# Nanobody Swaps against the ParE Toxin

Target, the ParE toxin of the parDE toxin-antitoxin system, from Archaea: MLLNIMYEIRSIPLFDDVFSKIIPLNKQDDFKRRILKLSENPYAGKPLGYKYLREIKLDKFRVYYMVFDKEVIVLLITVSDKKTQKKTIDFIKQNTHLFKEIVKNINNKGVM

Starting nanobody, with residues numbered sequentially along the chain: QVQLQESGGGLVQAGGSLRLSCAASGNTDSISFMGWYRQAPGKEREFVAGIFYSEPIKADSVKGRFTISRDNAKNTVYLQMNSLKPEDTAVYYCAAFPYTPPGTYWGQGTQVTVSS

Predicted structure:
């Protein structure tokens, strides 16, 4: 049996900021551990119209991320609760080009 | 809750330059991104350039020709457009993305027309 390829989990400042503000402090370590499982199974989340754009559900919250197979990166985009889910998905879909450009800059500045 | 005012558009000959400005007012504290999109007739609105937190980001089509900058004290972003081509002709919209609550705010747009 071949070993799974491990994706690097990276976040953008938007994710870090929103996660710290809306996820209860006593759940943040557990949620981070559950998010890290994406490194072994990046496609575990529900697709959001594109194969590379996914959400996972962590209790009442959703974590949104993009999978970059060539770069072997999972990019954490942002978080929502159920009430703001639709607006958050619409925002992400409108701006996927922005997040793709961010990954290009990560690749260029740092060694994968 | 966020108002955006663009300025600086106009008519210019190919090879020329223009500088667009966009000032944000209202509830600006949670704006994570400010930048520029454009829409040519019959086409979808497309990203041009912006500043995400402190990082300038540009579409490939404008790298080397356009420069994005920000004056945080004025909550204003500037798009310096050099070496303009007729295909840059579009209505240019300023956008701001607050995250609390998440949303997208647009200016009314400013016309840029590049004649050959």
């Amino acid at each position: 049996m071949l070993l799974n390829i491990m994706y690097e989990i990276r976040s953008i400042p938007l994710f870090d900021d929103v996660f710290s503000k809306i996820i209860p402090l006593n759940k943040q370590d557990d949620f981070k551990r559950r998010i890290l499982k994406l490194s072994e199974n990046p496609y575990a989340g529900k697709p959001l119209g594109y194969k590379y754009l996914r959400e996972i559900k962590l209790d009442k919250f959703r974590v949104y991320y993009m999978v970059f197979d060539k770069e072997v990166i999972v990019l954490l985009i942002t978080v929502s609760d159920k009430k703001t889910q639709k607006k958050t998905i619409d925002f992400i879909k409108q701006n996927t080009h922005l997040f793709k450009e961010i990954v290009k800059n990560i690749n260029n500045k740092g060694v994968m | 809750q966020v108002q955006l005012q663009e300025s600086g558009g106009g008519l210019v000959q190919a090879g020329g330059s223009l500088r667009l400005s966009c000032a944000a007012s209202g509830n600006t504290d949670s704006i994570s991104f400010m930048g520029w999109y454009r829409q040519a007739p019959g086409k979808e609105r497309e990203f041009v350039a912006g500043i995400f937190y402190s990082e300038p980001i540009k579409a490939d089509s404008v790298k080397g020709r356009f420069t994005i900058s920000r004056d945080n004290a004025k909550n204003t972003v500037y798009l310096q457009m050099n070496s303009l081509k007729p295909e840059d002709t579009a209505v240019y919209y300023c956008a701001a993305f607050p995250y609390t609550p998440p949303g997208t705010y647009w200016g009314q747009g400013t016309q840029v027309t590049v004649s050959s």

Both the structures and the changes in binding described here were computed by modelling the interfaces; none of them was measured.

## S32G/A59E

The starting nanobody was the first baseline. Its Ser32, in CDR1, only grazed the target's Leu14, and its Ala59, at the end of CDR2, lay lightly against the target's Glu101. The first swap removed a small polar side chain, and the second added a long acidic one.

Predicted binding was weaker, so the baseline stayed as it was. The model gave no reliable placement for either new residue. A likely contributor was A59E, which put a negative charge near the negative Glu101, though S32G changed at the same time.

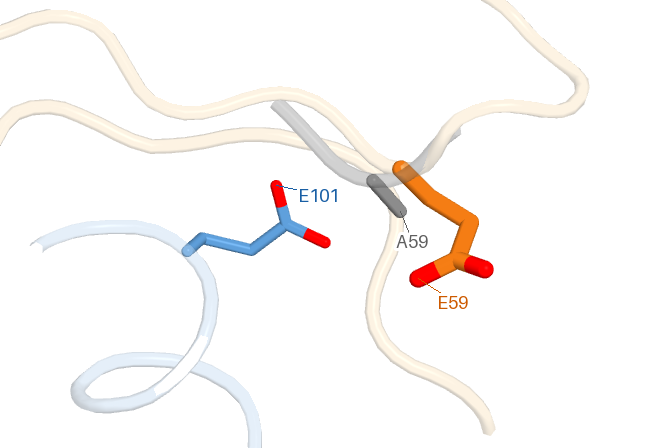
Close-up of A59E near the target's Glu101, with the old side chain in gray, the new one in orange and the target in blue. Dashes in these pictures mark polar contacts in a single prediction; a bond that most other predictions lack is treated as absent in the text.

## F33W/Y53F

Phe33, in CDR1, lay against the target's Leu98. Tyr53, in CDR2, rested on Pro13 and Leu14 and hydrogen-bonded to Asp17. One swap enlarged an aromatic ring; the other kept the ring and dropped its hydroxyl.

This mutant was also predicted to bind more weakly, and the baseline was kept. Its interface could not be modelled with confidence. Tryptophan may have been too bulky beside Leu98, while phenylalanine at 53 could no longer hydrogen-bond to Asp17. The pair does not show which mattered more.

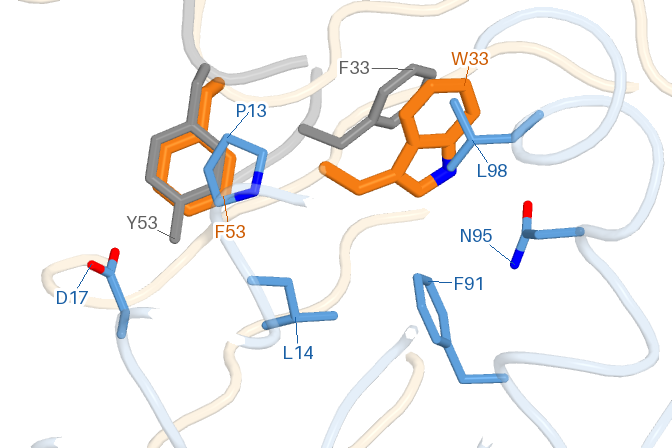
Close-up of F33W/Y53F with the target's Pro13, Leu14, Asp17, Phe91, Asn95 and Leu98.

## F97Y/Y99R

Both positions are in CDR3. Phe97 packed against the target's Phe91 and Asn95. Tyr99 touched Leu14, Asp17, Val18 and Lys21, with hydrogen bonds to Asp17 and Lys21. The swaps added a hydroxyl at 97 and a positive charge at 99.

Weaker predicted binding was the result, and neither swap was carried forward. No dependable contacts could be read from the model. Arginine could attract Asp17, but it would also repel Lys21, which may have cancelled any gain.

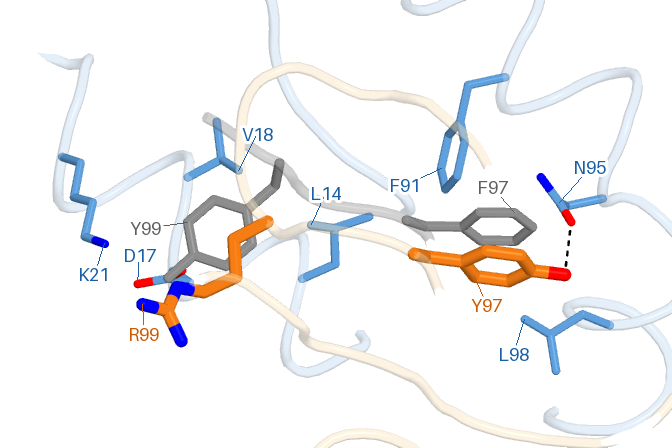
Close-up of F97Y/Y99R with the target's Leu14, Asp17, Val18, Lys21, Phe91, Asn95 and Leu98.

## F52E/Y53R

These neighbors sit in CDR2. Phe52 was buried among the target's Ile12, Pro13, Leu14 and Ile102, and Tyr53 made the contacts with Pro13, Leu14 and Asp17 described above. The mutant replaced two aromatic rings with an acid and a base.

Predicted binding was about the same, and the baseline did not change. Glu52 kept only Pro13. Arg53 also touched Pro13 and formed a salt bridge with Asp17. Elsewhere, Pro102 gained Thr88, Ile57 lost Leu98, and Tyr99 lost both its packing on Leu14 and its hydrogen bond to Asp17. The new salt bridge may have offset the lost greasy contacts.

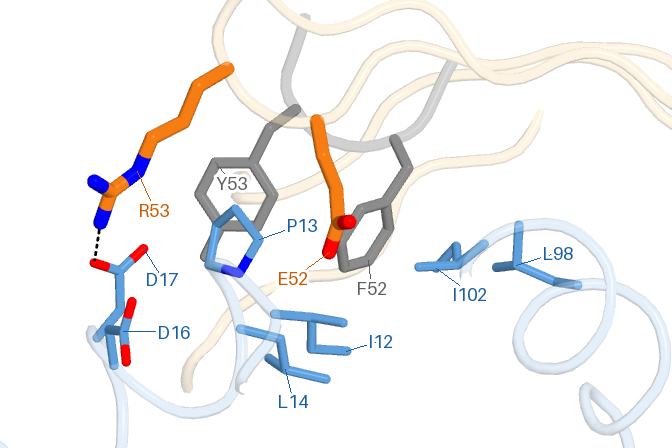
Close-up of F52E/Y53R with the target's Ile12, Pro13, Leu14, Asp16, Asp17, Leu98 and Ile102.

## F97S/P102Y

Phe97 was again in play, with its packing on the target's Phe91 and Asn95. Pro102, further along CDR3, leaned on Thr84. One swap reduced a large ring to a small polar group, and the other put a ring where there had been a compact proline.

The mutant was predicted to bind more weakly, leaving the baseline in place. The model could not settle the new contacts. Serine is too small and polar to replace the packing of phenylalanine on Phe91, a probable part of the loss.

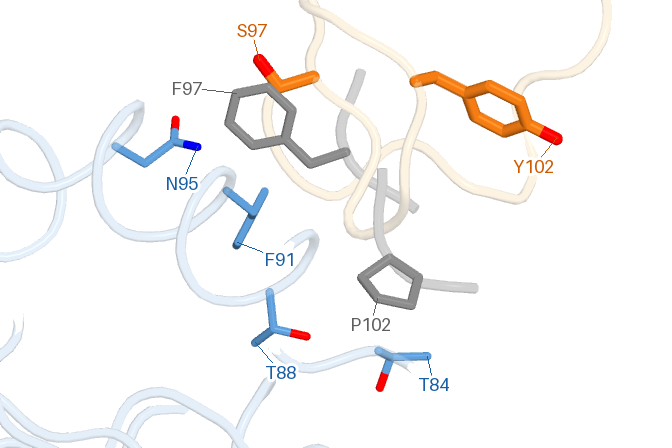
Close-up of F97S/P102Y with the target's Thr84, Thr88, Phe91 and Asn95.

## F33Y/T104G

Phe33 still packed on the target's Leu98. Thr104, near the end of CDR3, made only slight contact with Phe91 and Gln94. Here the first swap added one hydroxyl, and the second removed a whole side chain.

Predicted binding weakened, and the baseline stood. The modelled interface was too uncertain to interpret. A polar hydroxyl next to the greasy Leu98 is one plausible cost; the loss of Thr104's side chain is another.

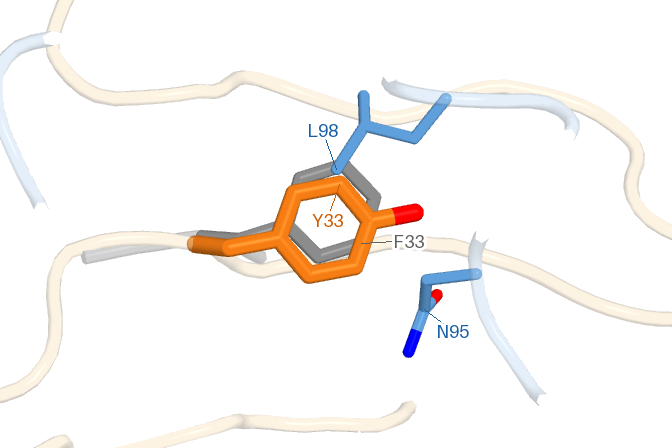
Close-up of F33Y with the target's Asn95 and Leu98.

## F52Y/T104K

Phe52 occupied its greasy patch of Ile12, Pro13, Leu14 and Ile102 on the target, while Thr104 grazed Phe91 and Gln94. The mutant gave the first a hydroxyl and the second a long, positively charged chain.

Binding was predicted to be weaker, so both swaps were dropped. Neither new side chain had a trustworthy position. The tyrosine hydroxyl may have sat poorly among greasy neighbors, but the lysine could equally have been responsible.

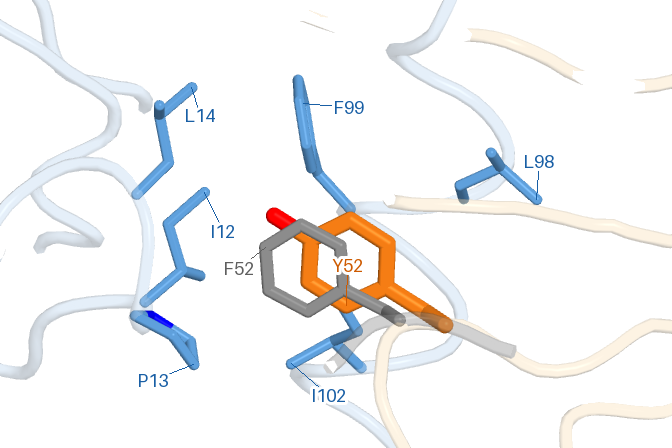
Close-up of F52Y with the target's Ile12, Pro13, Leu14, Leu98, Phe99 and Ile102.

## F97S/Y99D

Phe97 contacted the target's Phe91 and Asn95; Tyr99 contacted Leu14, Asp17, Val18 and Lys21, including its two hydrogen bonds. This mutant had a serine at 97, as in an earlier trial, now paired with an acid at 99.

Predicted binding was much weaker, and the baseline was retained. No confident set of contacts emerged. Two large rings had been lost, and Asp99 would probably have repelled the target's Asp17, even with Lys21 close by.

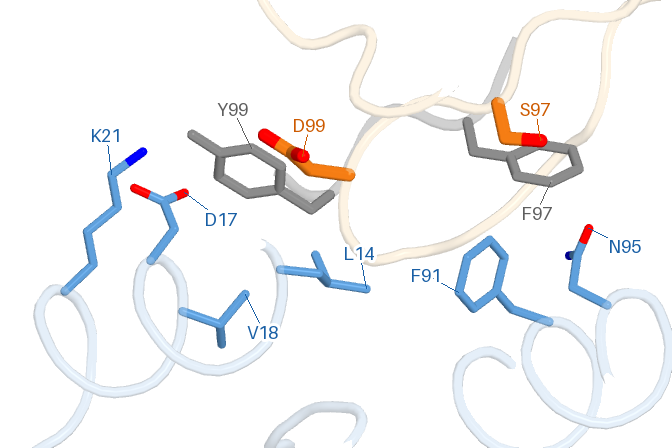
Close-up of F97S/Y99D with the target's Leu14, Asp17, Val18, Lys21, Phe91 and Asn95.

## S32Q/F33W

Both residues are in CDR1. Ser32 skimmed the target's Leu14, and Phe33 packed on Leu98. The swaps made both side chains larger.

Much weaker binding was predicted, so the mutant was set aside. Its pose was not reliable enough to list contacts. Added bulk at two adjacent positions may have crowded the interface. Tryptophan at 33 had now appeared in two mutants predicted to be weaker, each time with a partner swap.

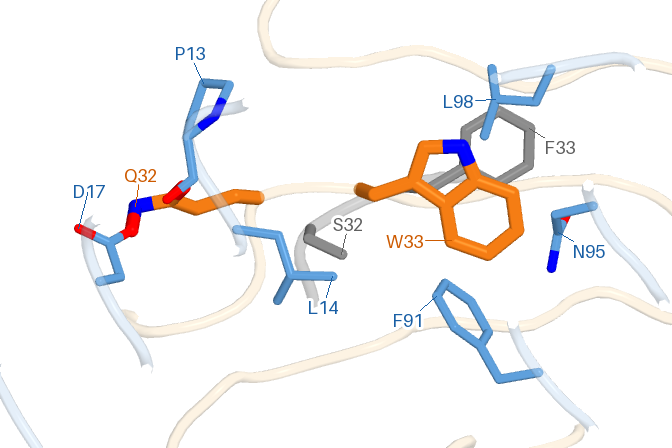
Close-up of S32Q/F33W with the target's Pro13, Leu14, Asp17, Phe91, Asn95 and Leu98.

## Y53A/T104Q

Tyr53 packed on the target's Pro13 and Leu14 and hydrogen-bonded to Asp17. Thr104 had its light contact with Phe91 and Gln94. The mutant cut the first back to a methyl group and lengthened the second while keeping it polar.

Predicted binding was essentially unchanged, and the baseline remained. Ala53 made no steady contact. Gln104 packed on Phe91 and hydrogen-bonded to Gln94 and Asn95, and Ser32 gained a hydrogen bond to Asp17. Phe52 lost Ile12, Ile57 lost Leu98, and Tyr99 lost Leu14. The new polar contacts may have balanced these losses.

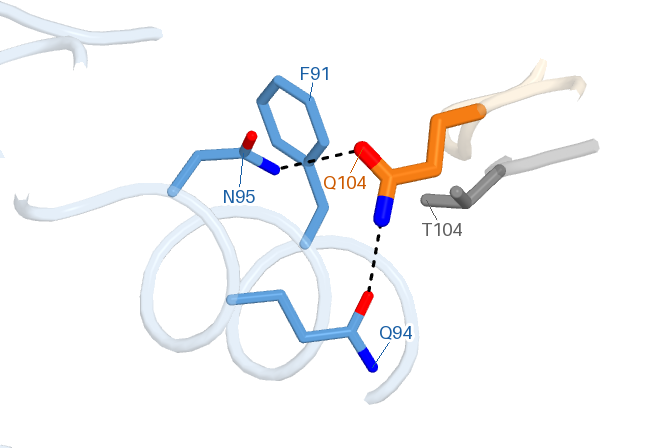
Close-up of T104Q with the target's Phe91, Gln94 and Asn95.

## F33L/F52E

Phe33 lay on the target's Leu98, and Phe52 on Ile12, Pro13, Leu14 and Ile102. Leucine kept position 33 greasy but removed the ring. Glutamate at 52 had been seen before, then alongside Y53R.

This time predicted binding was much weaker, and the baseline was unaffected. The contacts could not be modelled confidently. A charged Glu52 suits a greasy patch poorly, and here no Arg53 was present to offer a salt bridge to Asp17.

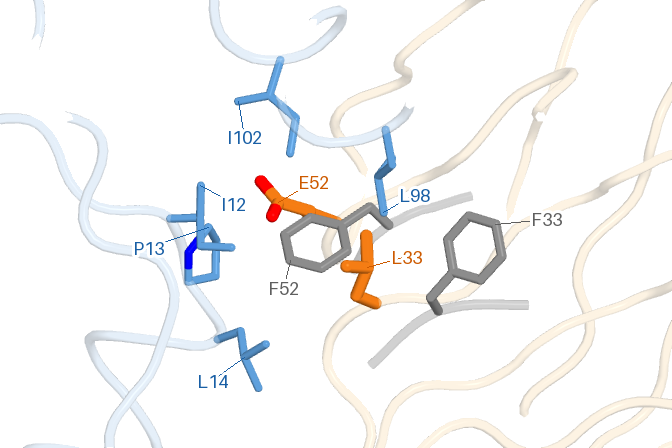
Close-up of F33L/F52E with the target's Ile12, Pro13, Leu14, Leu98 and Ile102.

## F33L/F97I

Phe33 contacted the target's Leu98, and Phe97 contacted Phe91 and Asn95. Both swaps kept the side chains greasy but replaced flat rings with smaller branched ones.

The prediction was weaker binding, and the baseline was kept. The model offered no firm pose. Greasiness alone was apparently not enough; the lost size and aromatic character probably mattered, though the pair cannot say at which position.

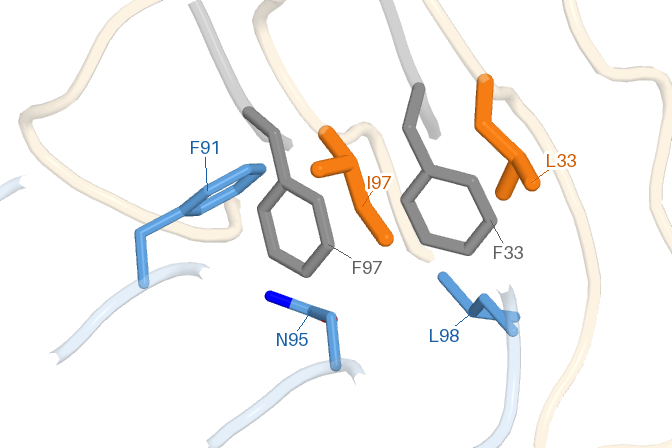
Close-up of F33L/F97I with the target's Phe91, Asn95 and Leu98.

## Y53R/T100L

Tyr53 packed on the target's Pro13 and Leu14 and hydrogen-bonded to Asp17. Thr100, in CDR3, had no steady contact. The swaps brought a positive charge to 53 and a greasy side chain to 100.

Predicted binding was much stronger, and both swaps entered the baseline. Arg53 formed a salt bridge with Asp17, and Leu100 packed on Val18. The backbones of Phe47 and Lys58 gained hydrogen bonds to His97 and Asn105, and Ala59 packed on Glu101. Phe52 and Tyr99 lost Leu14, and Phe97 lost Asn95. Opposite charges at 53 and a greasy match at 100 plausibly both helped, but their shares are unknown.

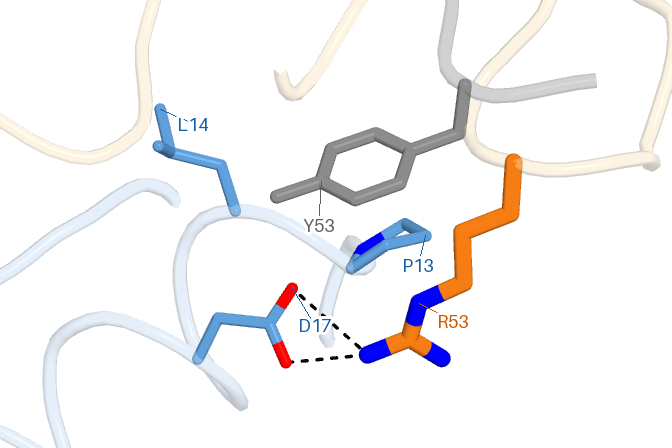
Close-up of Y53R with the target's Pro13, Leu14 and Asp17.

## F33K/K58Q

In the new baseline, Phe33 still packed on the target's Leu98, and Lys58, in CDR2, hydrogen-bonded to Asn105 through its backbone. The mutant placed a charge at 33 and removed one at 58.

Predicted binding was much weaker, so the baseline from the previous trial stood. No reliable contacts were available. Lysine is a poor substitute for a ring against greasy Leu98, which probably contributed.

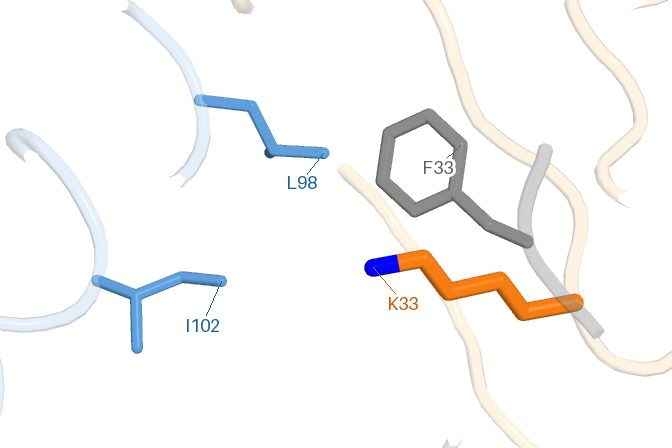
Close-up of F33K with the target's Leu98 and Ile102.

## K58Y/P102A

Lys58 used its backbone to hydrogen-bond to the target's Asn105, and Pro102 now packed on Lys87 and Thr88. The swaps changed a charged chain to an aromatic one and trimmed the proline to alanine.

Binding was predicted to be about the same, and the baseline did not move. Tyr58 kept the backbone hydrogen bond. Ala102 touched Thr88 and Phe91 instead of Lys87 and Thr88. With so little contact changed, a similar prediction is unsurprising.

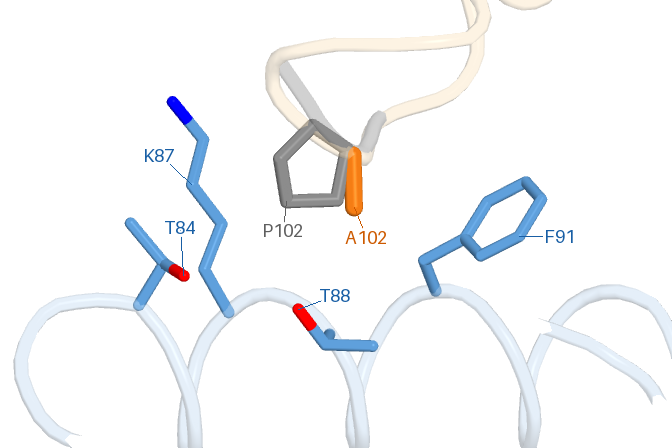
Close-up of P102A with the target's Thr84, Lys87, Thr88 and Phe91.

## Y99G/G103T

By now Tyr99 packed only on the target's Asp17, and Gly103 just brushed Phe91. The mutant removed a large side chain at one CDR3 position and added a small one at another.

Predicted binding was stronger, and both swaps joined the baseline. Gly99 made slight contact with Leu14 and Val18, and Thr103 with Lys87 and Phe91. Around them, Phe52 regained Leu14, Phe97 regained Asn95 but lost Leu14, and Leu100 added Lys21. Removing the bulk of Tyr99 may have let its neighbors pack better, but G103T was not tested separately.

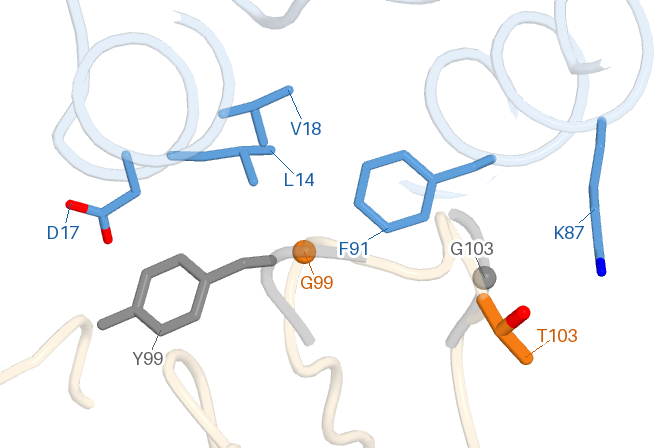
Close-up of Y99G/G103T with the target's Leu14, Asp17, Val18, Lys87 and Phe91.

## F52I/I57T

Phe52 packed on the target's Ile12, Pro13, Leu14 and Ile102, and Ile57, also in CDR2, on Ile102. The swaps exchanged a ring for a smaller greasy chain and a greasy chain for a more polar one.

Predicted binding was about the same, so the baseline was left alone. Ile52 kept only Pro13, Thr57 touched Glu101 and Ile102, and the hydrogen bond from Asp60's backbone to Glu101 disappeared. These contacts do not explain why the prediction held steady.

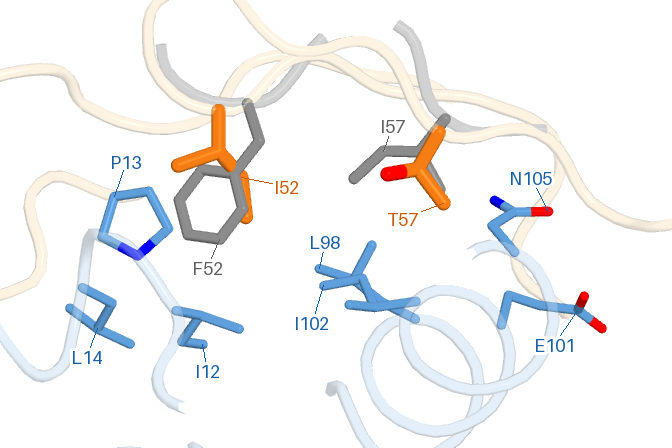
Close-up of F52I/I57T with the target's Ile12, Pro13, Leu14, Leu98, Glu101, Ile102 and Asn105.

## R53K/P102L

Arg53 touched the target's Pro13 and formed a salt bridge with Asp17. Pro102 packed on Lys87, Thr88 and Phe91. The mutant kept the positive charge at 53 and put a larger, more flexible greasy chain at 102.

Predicted binding was much weaker, and the baseline survived. Lys53 kept the salt bridge but lost Pro13. Leu102 reached Leu14, Thr78, Thr88 and Phe91, while Phe52 lost Ile12 and Leu14. Leucine's contacts may have come at the expense of Phe52's packing, so added contact at one site need not help the whole.

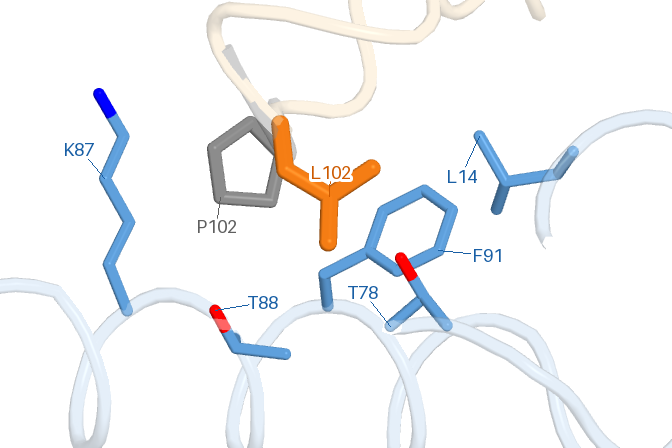
Close-up of P102L with the target's Leu14, Thr78, Lys87, Thr88 and Phe91.

## The Final Baseline

The overall best design carried Y53R, T100L, Y99G and G103T, and its predicted binding was much stronger than the starting nanobody's.

Final nanobody: QVQLQESGGGLVQAGGSLRLSCAASGNTDSISFMGWYRQAPGKEREFVAGIFRSEPIKADSVKGRFTISRDNAKNTVYLQMNSLKPEDTAVYYCAAFPGLPPTTYWGQGTQVTVSS

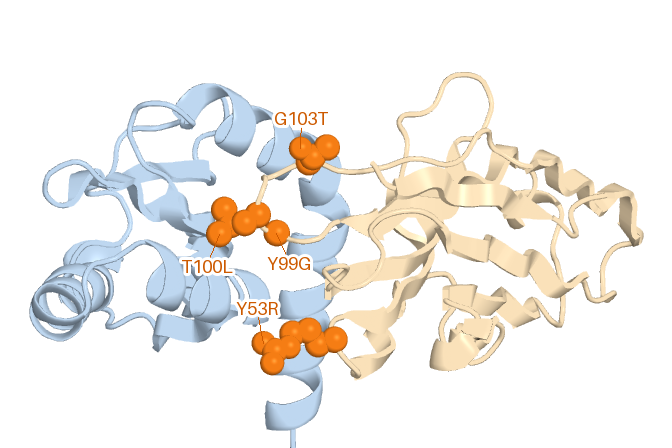
The whole final complex, with the target in pale blue, the binder in pale orange and the side chains that differ from the start as orange spheres.

## What ParE Favors in a Binder

The predictions favor an aromatic anchor at Phe33, against the target's Leu98. Tryptophan, tyrosine, leucine and lysine all appeared there in weaker mutants, though always with a second swap. Phe97, beside Phe91 and Asn95, followed the same pattern with tyrosine, serine and isoleucine.

Phe52 fills a greasy patch formed by Ile12, Pro13, Leu14 and Ile102, but its case is less strict: isoleucine, and glutamate beside Arg53, left predictions about level in their pairs. At 53, arginine suits the acidic Asp17. Lysine kept that salt bridge in a much weaker mutant, but P102L came with it.

Leucine at 100 suits Val18, and glycine at 99 is favored over tyrosine in the later baseline, each with its partner swap unseparated. Position 102 tolerated alanine alongside K58Y, whereas tyrosine and leucine appeared in weaker pairs. At 104, a polar side chain able to hydrogen-bond to Gln94 and Asn95 looks reasonable.

What to avoid, on these predictions, is new acid near Glu101 or Asp17, polar or charged replacements at Phe33, and extra bulk in places already well packed.